# Antibody substitutions at a helical face of the toxin RelE

An arginine stands out on one helical face of the addiction module toxin RelE from Candidatus Shapirobacteria, a positive charge flanked by acidic side chains and exposed leucines and phenylalanines. The binder for this face is an antibody Fv.

Target sequence: MRYVIKYANDKVEEEIKKFVMSLQKPTIEKILRAFDLLELFGNRVGLPHSKSMGGGLFELRIRGREEIRFFYTFKKGVIILSAFKKKTKKTPERELNTAIKRLHNI

Starting design: VH: QVQLQESGGGLVNLGGSMTLSCVASGFTIDDYIFSWVRQTPEKTLELVAAIYGDSPLVYYPDTLKGRVTISRDNAKKTLYLQMSSLNFEDTALYYCARVDDYSTGDDYWGQGTTVTVSS VL: DIELTQSPPSLPVSLGDQVSISCRSSQSVYLRFEDQRLHWYLQKPGQSPKLVIYKADNRASGVPDRFSGSGSGTDFTLKISRVAAEDLGLYFCSQDQPASVTFGSGTKLEIK

Structure prediction before any mutation:
Amino acid sequence: MRYVIKYANDKVEEEIKKFVMSLQKPTIEKILRAFDLLELFGNRVGLPHSKSMGGGLFELRIRGREEIRFFYTFKKGVIILSAFKKKTKKTPERELNTAIKRLHNI
Amino acid sequence: QVQLQESGGGLVNLGGSMTLSCVASGFTIDDYIFSWVRQTPEKTLELVAAIYGDSPLVYYPDTLKGRVTISRDNAKKTLYLQMSSLNFEDTALYYCARVDDYSTGDDYWGQGTTVTVSS
Amino acid sequence: DIELTQSPPSLPVSLGDQVSISCRSSQSVYLRFEDQRLHWYLQKPGQSPKLVIYKADNRASGVPDRFSGSGSGTDFTLKISRVAAEDLGLYFCSQDQPASVTFGSGTKLEIK
């Protein structure tokens, strides 16, 4: 059985696809493999690839030359809320707030 | 040079168990996905198991769940396949493979190790 | 699971011929971020499979440009423009998606 990956809405889907396609090829391949994990295991992926943030929010982690993060939630499947390139050790508050806002809107 | 070498095949009894090994050299296994793929006497290729080198996450086809285990020892650069309750359909050439690096268009397969199930 | 049907099962050729091998899937091949996860392998006699084409139309490392892949959705083709002796063997298409990796039944490329 495979979980379905959806996006918070069509605009979010477009933004994230454009963002992903702007990355280096090795990074895109790592993202594809990380999405495979989401489809196989849902919110049970766990470290080092995923972390629970509390409140039904999860973080998917892509490490390497480009450090990429996705925020997602799980409701019978995966819903991707946002994506960003991590520039510092800590998650920017703006990116977390964006994901929380989208989580509350569906 | 990147190499994968399987071992542990041979003749096994119906209902028995086997453990296959795959030694990797020339790369670090914690960055890759590895698979066991078998080729039947009819030349059909089938995925048997997959493992992520940097996490405990594993995958098995539904038809093999419950009697197959894939594992790894990153320090020894070795992958393992354990199968139990062997039947005649498990007779095959078992390959260890790394086919997950499509960013460069590379794949790596071992030479395979043959398992023959007999009564 | 996605079933892959290859045709023909056997393809007798003369060296220098142009050939095509077909792979049809029972449902659309998995597509994410514009990458189609359909691949082609060659297994030469006595050897392990080796990647020839990945993601429908990309040549694997070291594969000559006489090999090309095409297609989308459910219909895919591998073409060899001038068959050489080293191209002979068993060709498989393959698709990968989470929880389902499958291989085609194979096409044997051999001398008439």
């Amino acid at each position: 059985m495979r979980y379905v990956i959806k996006y918070a809405n069509d605009k979010v889907e477009e933004e994230i696809k454009k963002f992903v396609m702007s990355l280096q090829k090795p990074t895109i391949e790592k993202i594809l493999r990380a999405f495979d994990l989401l489809e196989l295991f849902g919110n049970r992926v766990g470290l080092p690839h995923s972390k629970s943030m509390g409140g039904g929010l999860f973080e998917l982690r892509i490490r390497g030359r480009e450090e990429i993060r996705f925020f997602y939630t799980f409701k019978k499947g995966v819903i991707i809320l946002s994506a960003f390139k991590k520039k510092t050790k800590k998650t920017p508050e703006r990116e977390l707030n964006t994901a929380i806002k989208r989580l509350h809107n569906i | 040079q990147v190499q994968l070498q399987e071992s542990g095949g041979g003749l096994v009894n119906l209902g028995g168990s086997m453990t296959l090994s795959c030694v990797a050299s020339g790369f670090t296994i914690d960055d890759y996905i590895f698979s066991w793929v078998r080729q039947t006497p009819e030349k059909t290729l089938e995925l048997v198991a997959a493992i992520y080198g940097d996490s405990p996450l594993v995958y098995y086809p539904d038809t093999l769940k419950g009697r197959v285990t894939i594992s790894r020892d990153n320090a020894k650069k070795t992958l393992y396949l354990q199968m139990s309750s062997l039947n005649f359909e498990d007779t095959a050439l078992y390959y260890c493979a790394r086919v997950d690096d499509y960013s460069t268009g590379d794949d790596y397969w071992g030479q395979g190790t043959t398992v023959t199930v007999s009564s | 699971d996605i079933e892959l049907t290859q045709s023909p099962p056997s393809l007798p050729v003369s060296l220098g011929d142009q050939v095509s091998i077909s792979c049809r899937s029972s449902q659309s091949v998995y597509l994410r971020f514009e990458d189609q996860r359909l691949h082609w392998y060659l297994q030469k006699p006595g050897q392990s499979p080796k990647l020839v084409i990945y993601k429908a139309d990309n040549r694997a490392s070291g594969v000559p440009d006489r090999f090309s892949g095409s297609g989308s959705g459910t219909d895919f083709t591998l073409k060899i423009s001038r068959v050489a002796a080293e191209d002979l063997g068993l060709y498989f298409c393959s698709q990968d998606q989470p929880a389902s990796v499958t291989f085609g039944s194979g096409t044997k490329l051999e001398i008439k």

All structures and outcomes here are computed predictions, not measurements. Numbering is sequential along each chain and follows no antibody scheme.

In the starting model, the arginine, target R33, lies against heavy-chain I33 and Y102 and pairs with light-chain D96. Light-chain R32 and R37 form salt bridges with target E39 and D36, respectively, while heavy-chain CDR-H2 covers target L37, L40 and F41. Each variant is made from the running best, initially this design, and compared with it.

## Variant 1: heavy-chain D54G, light-chain P98S

Heavy-chain D54G with light-chain P98S scores far below the starting design. The aspartate hydrogen-bonds to target H49, and the proline rests against target R2, D36, E39 and L40. Glycine and serine plausibly give up these interactions, though the variant cannot be placed reliably.

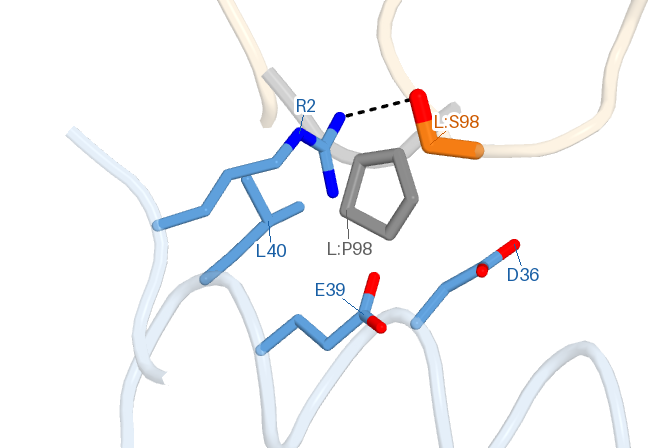
Light-chain P98S, with the old side chain gray, the new one orange and target R2, D36, E39 and L40 blue. The close-ups each come from a single predicted structure, whose polar contacts are dashed; a bond that most other predictions lack is treated as absent in the text.

## Variant 2: heavy-chain I33D/Y102V, light-chain Y30F/A99P

Heavy-chain I33D/Y102V plus light-chain Y30F/A99P is expected to hurt badly. Both residues packing against target R33 change, phenylalanine lacks the hydroxyl for bonding to target E39, and proline constrains CDR-L3 near target M1 and L40. No dependable complex emerges to show which matters.

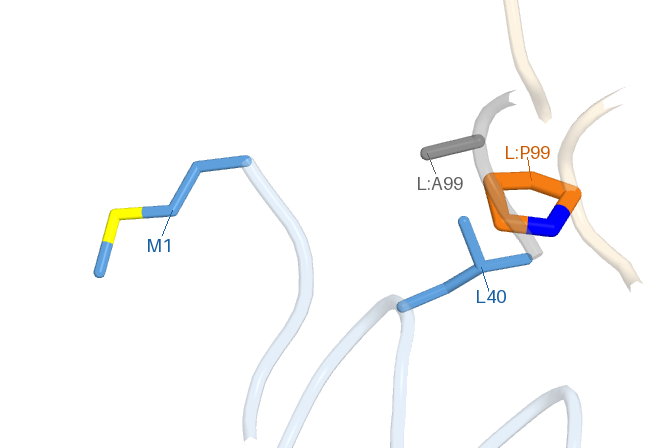
Light-chain A99P, overlaid on the earlier pose, near target M1 and L40.

## Variant 3: heavy-chain L57Y, light-chain P98Q

Combining heavy-chain L57Y and light-chain P98Q scores far below the running best. The leucine lies against target L37 and F41, where tyrosine may be too bulky, and flexible, polar glutamine replaces the compact proline. Neither explanation can be checked, because the docking is uncertain.

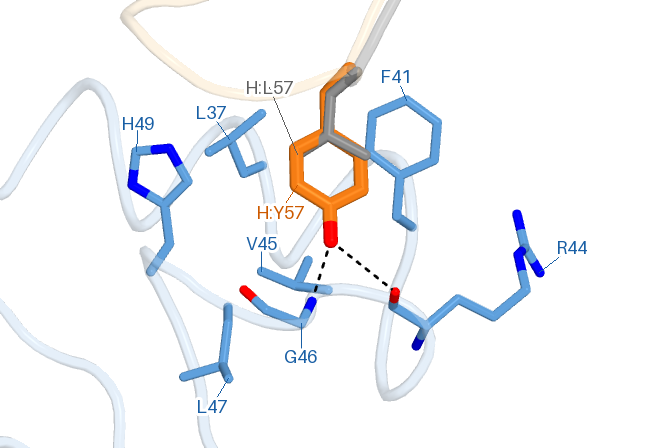
Heavy-chain L57Y among target residues including L37, F41 and V45.

## Variant 4: light-chain R32H/D96S

Light-chain R32H/D96S is expected to help and becomes the running best. Histidine keeps the arginine's packing against target I5 and F35, loses target L32, and replaces the salt bridge to target E39 with a hydrogen bond. Its compact polar ring may suit this partly hydrophobic spot.

Serine gives up the salt bridge to target R33, while light-chain Y30 leaves target E39 and light-chain F33 leaves target L32. With so much lost, the contacts alone do not explain the gain.

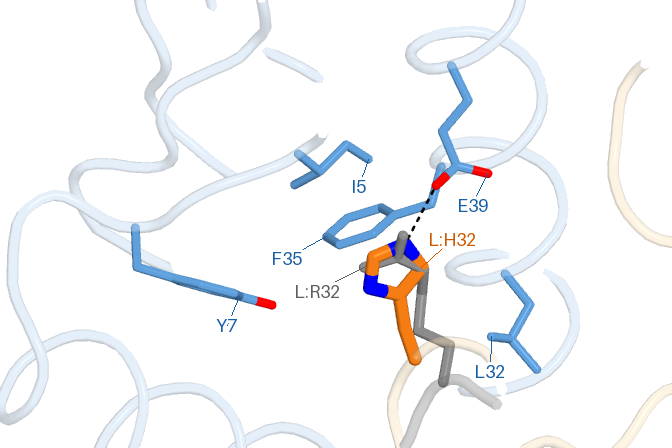
Light-chain R32H beside target I5, Y7, L32, F35 and E39.

## Variant 5: heavy-chain D31E, light-chain H32W/R37W/P98R

Heavy-chain D31E with light-chain H32W/R37W/P98R scores far below the running best. The aspartate's hydrogen bond to target R33 involves backbone, so glutamate might preserve it. The light chain, however, takes on bulky side chains around target F35, D36 and E39 and loses the charge pairing with D36. Crowding is plausible, but no reliable structure confirms it.

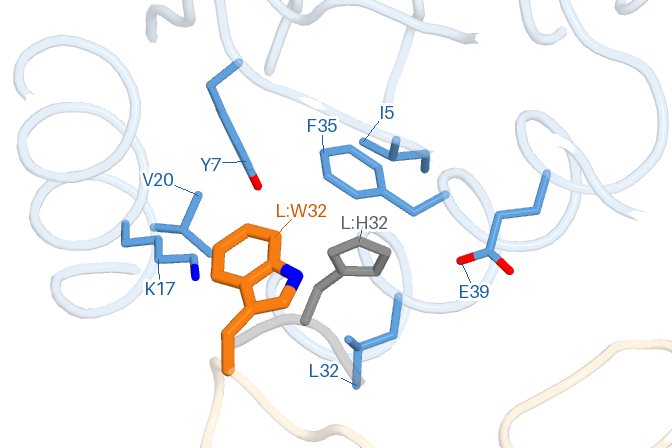
Light-chain H32W with target residues including I5, F35 and E39.

## Variant 6: heavy-chain I33D/Y102H, light-chain S96D/Q97L

Heavy-chain I33D/Y102H plus light-chain S96D/Q97L scores above the running best and is carried forward. Where isoleucine only grazes target R33, heavy-chain D33 forms a salt bridge, a likely but unisolated source of the gain. I33D also appears in variant 2, so a poor combination need not condemn each member.

Heavy-chain H102 gains a light contact with target E29. The restored light-chain D96 finds no steady partner, and light-chain L97 trades glutamine's hydrogen bond to target R2 for a faint touch.

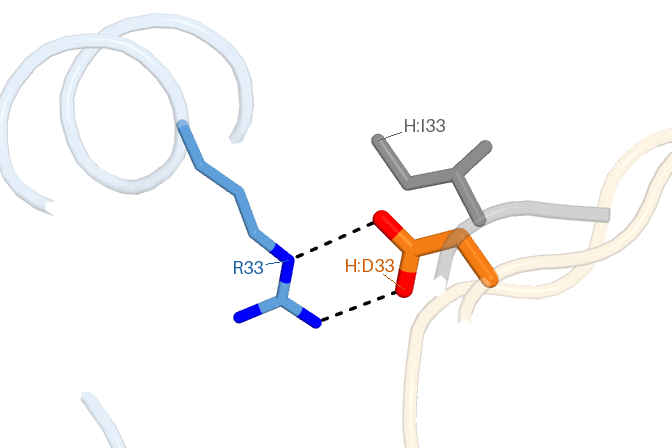
Heavy-chain I33D next to target R33.

## Variant 7: heavy-chain D30Y/S103G, light-chain Y30E

Heavy-chain D30Y/S103G with light-chain Y30E is expected to help, and all three are kept. Position 30 of neither chain holds the target before or after, and glycine reduces serine's packing against target E29. The benefit may be indirect, perhaps through a more flexible CDR-H3: heavy-chain D101 gains a salt bridge to target R33. Light-chain H32 also settles against target E39.

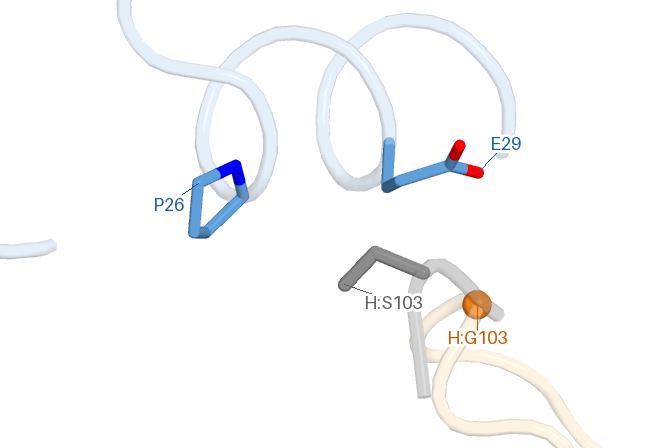
Heavy-chain S103G near target P26 and E29.

## Variant 8: heavy-chain G103S, light-chain H32N/R37V/A99V

Together, heavy-chain G103S and light-chain H32N/R37V/A99V are expected to hurt severely. They remove the ring lying against target I5, F35 and E39 and the charge paired with target D36, while enlarging residues near target E29 and R2. The removals seem the likelier cause, although the new arrangement is unresolved.

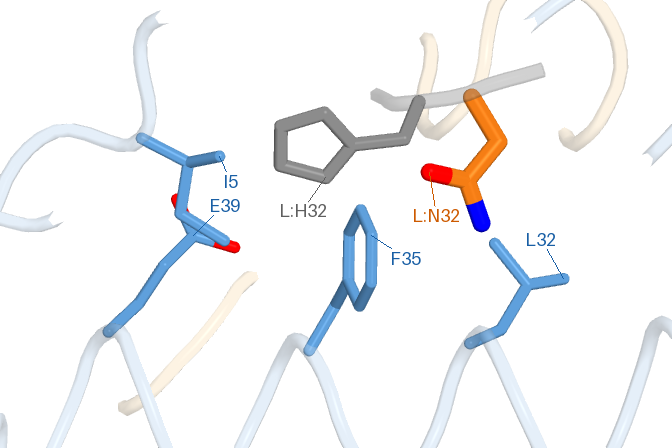
Light-chain H32N, superimposed on the earlier pose, with target I5, L32, F35 and E39.

## Variant 9: heavy-chain H102N, light-chain L97F/A99Y

Heavy-chain H102N with light-chain L97F/A99Y scores far below the running best. Asparagine, like histidine, only brushes the target near E29. Phenylalanine packs more fully against target R2, and tyrosine shifts position 99's contact from that arginine to target L40. Between them, light-chain P98 loses target E39, suggesting that aromatic neighbours displace it.

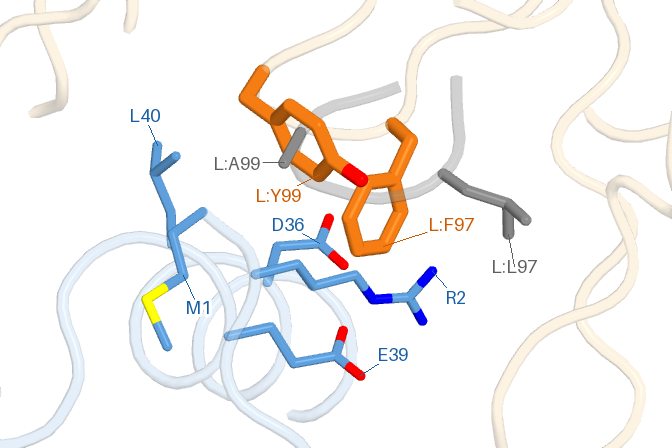
Light-chain L97F/A99Y beside target M1, R2, D36, E39 and L40.

## Variant 10: heavy-chain D54G, light-chain P98S

On the current running best, heavy-chain D54G with light-chain P98S is again expected to hurt greatly. This time the aspartate has no steady contact to lose, whereas the proline still meets target R2, D36, E39 and L40. That points toward P98S, though no trustworthy pose results and glycine could also unsettle CDR-H2.

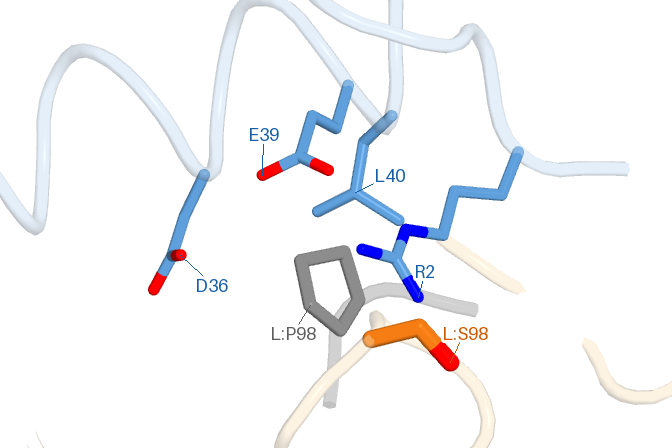
Light-chain P98S, placed on the earlier pose, with target R2, D36, E39 and L40.

## Variant 11: light-chain R37Y/L97N

Light-chain R37Y/L97N scores far below the running best. The leucine hardly reaches target R2, but the arginine forms a salt bridge with target D36 that neutral tyrosine cannot reproduce. Lost charge pairing is the simplest inference, absent a credible model of the complex.

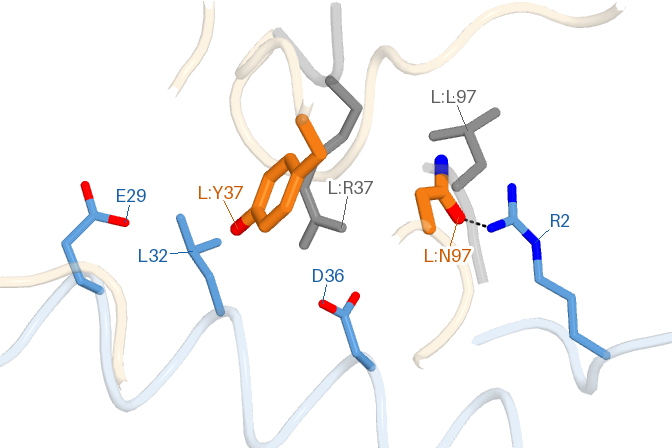
Light-chain R37Y/L97N with target R2, E29, L32 and D36.

## Variant 12: heavy-chain G103Q, light-chain R37N

Pairing heavy-chain G103Q with light-chain R37N is expected to hurt badly. Asparagine has neither arginine's reach nor its charge for target D36, and glutamine adds bulk where glycine skims target E29. Either could contribute, and the Fv's position is left uncertain.

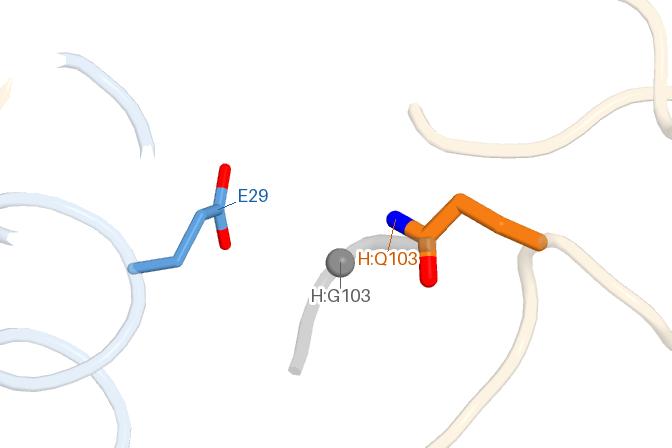
Heavy-chain G103Q, overlaid on the earlier pose, near target E29.

## Variant 13: light-chain L31G/D35S/A60L/A99L

Light-chain L31G/D35S/A60L/A99L scores about level with the running best and is not kept. Glycine drops faint contacts with target R2, D36 and E39, serine retains packing against target L32, and position 60 makes no steady contact. Light-chain L99 extends alanine's contact with target R2 to M1 and L40.

Elsewhere, gains and losses may cancel. Light-chain F33 and K55 pick up target I31 and E29, respectively, while heavy-chain Y59 stops packing against target L40, as does light-chain H32 against target E39.

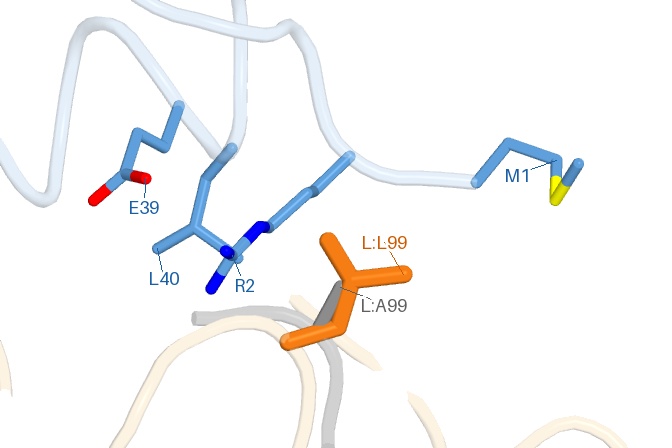
Light-chain A99L beside target M1, R2, E39 and L40.

## Variant 14: heavy-chain L57R, light-chain D35G

Heavy-chain L57R with light-chain D35G scores far below the running best. Arginine puts a charge where leucine meets target F41, and glycine removes the side chain at a position touching target L32. Both seem poor matches for hydrophobic surface, but the prediction gives no firm placement.

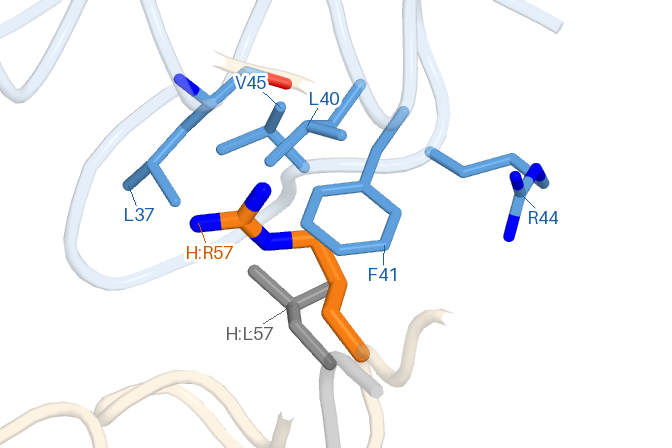
Heavy-chain L57R, set on the earlier pose, with target L37, L40, F41, R44 and V45.

## Variant 15: heavy-chain Y59F, light-chain L31A/L97V/P98L

Heavy-chain Y59F plus light-chain L31A/L97V/P98L is expected to hurt. Light-chain L98 keeps only target R2 of the proline's partners, and heavy-chain F59 loosens from target L40. The other substitutions affect marginal contacts. New packing by light-chain F33 on target I31, and a shift of light-chain A99 from target R2 to L40, apparently do not compensate.

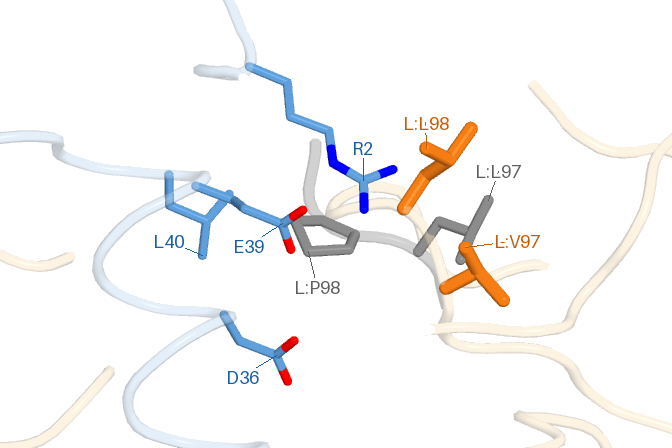
Light-chain L97V/P98L with target R2, D36, E39 and L40.

## Variant 16: light-chain L31G/A60L

Light-chain L31G/A60L scores above the running best and replaces it. Glycine sheds leucine's glancing contacts with target R2, D36 and E39, and neither new residue steadily touches the target. Light-chain N58 gains a hydrogen bond to target K25 while light-chain H32 loses packing against target E39, so the loops may be resettling. Comparison with variant 13 suggests that light-chain D35S/A99L jointly offsets this benefit.

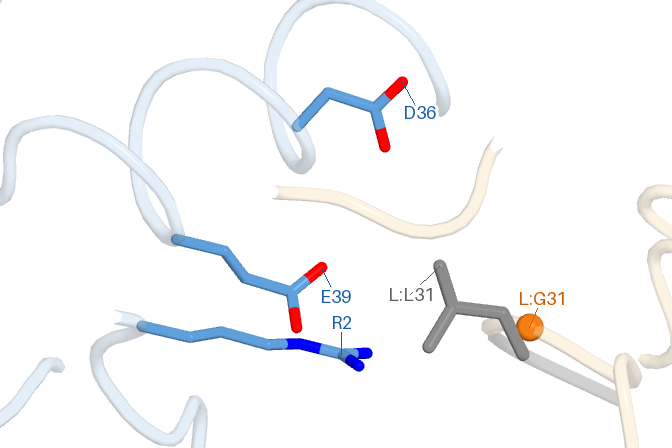
Light-chain L31G near target R2, D36 and E39.

## Variant 17: heavy-chain L57M, light-chain R37H

Heavy-chain L57M with light-chain R37H is expected to hurt greatly. Methionine keeps leucine's contacts with target F41 and V45 and adds R44, but the shorter, mostly neutral histidine loses the salt bridge to target D36. Light-chain F33 also slips from target F35, and light-chain P98 from target R2 and E39. These losses seem to outweigh new contacts with target K30, L32 and H49.

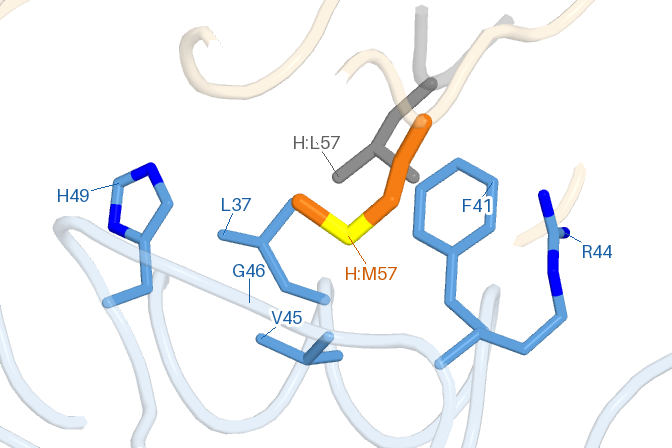
Heavy-chain L57M among target residues including F41, R44 and V45.

## Variant 18: heavy-chain G53P/H102Y, light-chain Y54I/P98A

Heavy-chain G53P/H102Y plus light-chain Y54I/P98A scores far below the running best. Both new heavy-chain residues pack against target R33, but histidine's hydrogen bond to target E29 disappears, as does that of light-chain N58 to target K25. Light-chain framework position 54 has no steady contact either way. Alanine reduces the proline's broad packing to a trace at target R2, probably part of the cost.

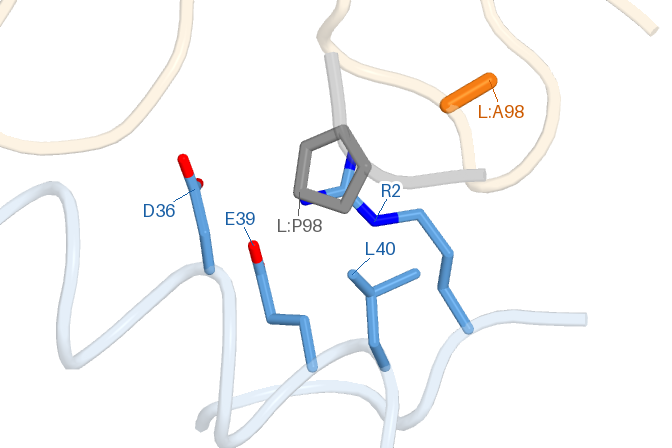
Light-chain P98A beside target R2, D36, E39 and L40.

## The resulting design and what the predictions favor

Variant 16 is the overall best, scoring far above the start with a confidently predicted interface. It carries heavy-chain D30Y/I33D/Y102H/S103G and light-chain Y30E/L31G/R32H/A60L/Q97L.

Final design: VH: QVQLQESGGGLVNLGGSMTLSCVASGFTIYDYDFSWVRQTPEKTLELVAAIYGDSPLVYYPDTLKGRVTISRDNAKKTLYLQMSSLNFEDTALYYCARVDDHGTGDDYWGQGTTVTVSS VL: DIELTQSPPSLPVSLGDQVSISCRSSQSVEGHFEDQRLHWYLQKPGQSPKLVIYKADNRLSGVPDRFSGSGSGTDFTLKISRVAAEDLGLYFCSQDLPASVTFGSGTKLEIK

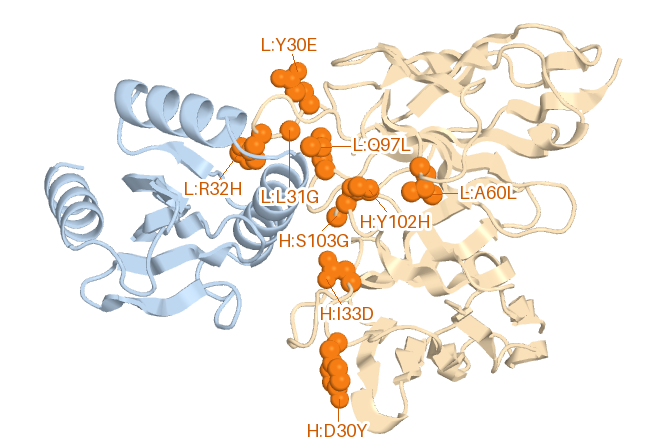
The final complex, with the target pale blue, the binder pale orange and side chains that differ from the start as orange spheres.

The predictions favor complementary charges along the target helix: an acid at heavy-chain position 33 for target R33, and arginine at light-chain position 37 for target D36. Histidines at heavy-chain 102 and light-chain 32 hydrogen-bond to target E29 and E39, respectively, with the latter ring also covering target I5 and F35. Light-chain N58 adds a polar contact to target K25.

Around these, the models favor close packing. Light-chain P98 fits against target R2, D36, E39 and L40, and aromatic light-chain F33 against target K17, V20 and F35. Heavy-chain Y52, L57 and Y59 supply uncharged cover for the patch of target L37, L40, F41 and V45.

The predictions disfavor every variant that replaces light-chain R37, light-chain P98 or heavy-chain L57, and also the one flanking the proline with aromatic rings. None of these substitutions is tested alone, so individual blame remains an inference. The pattern argues against trading the salt bridge to target D36, or the proline's fit, for extra contacts elsewhere.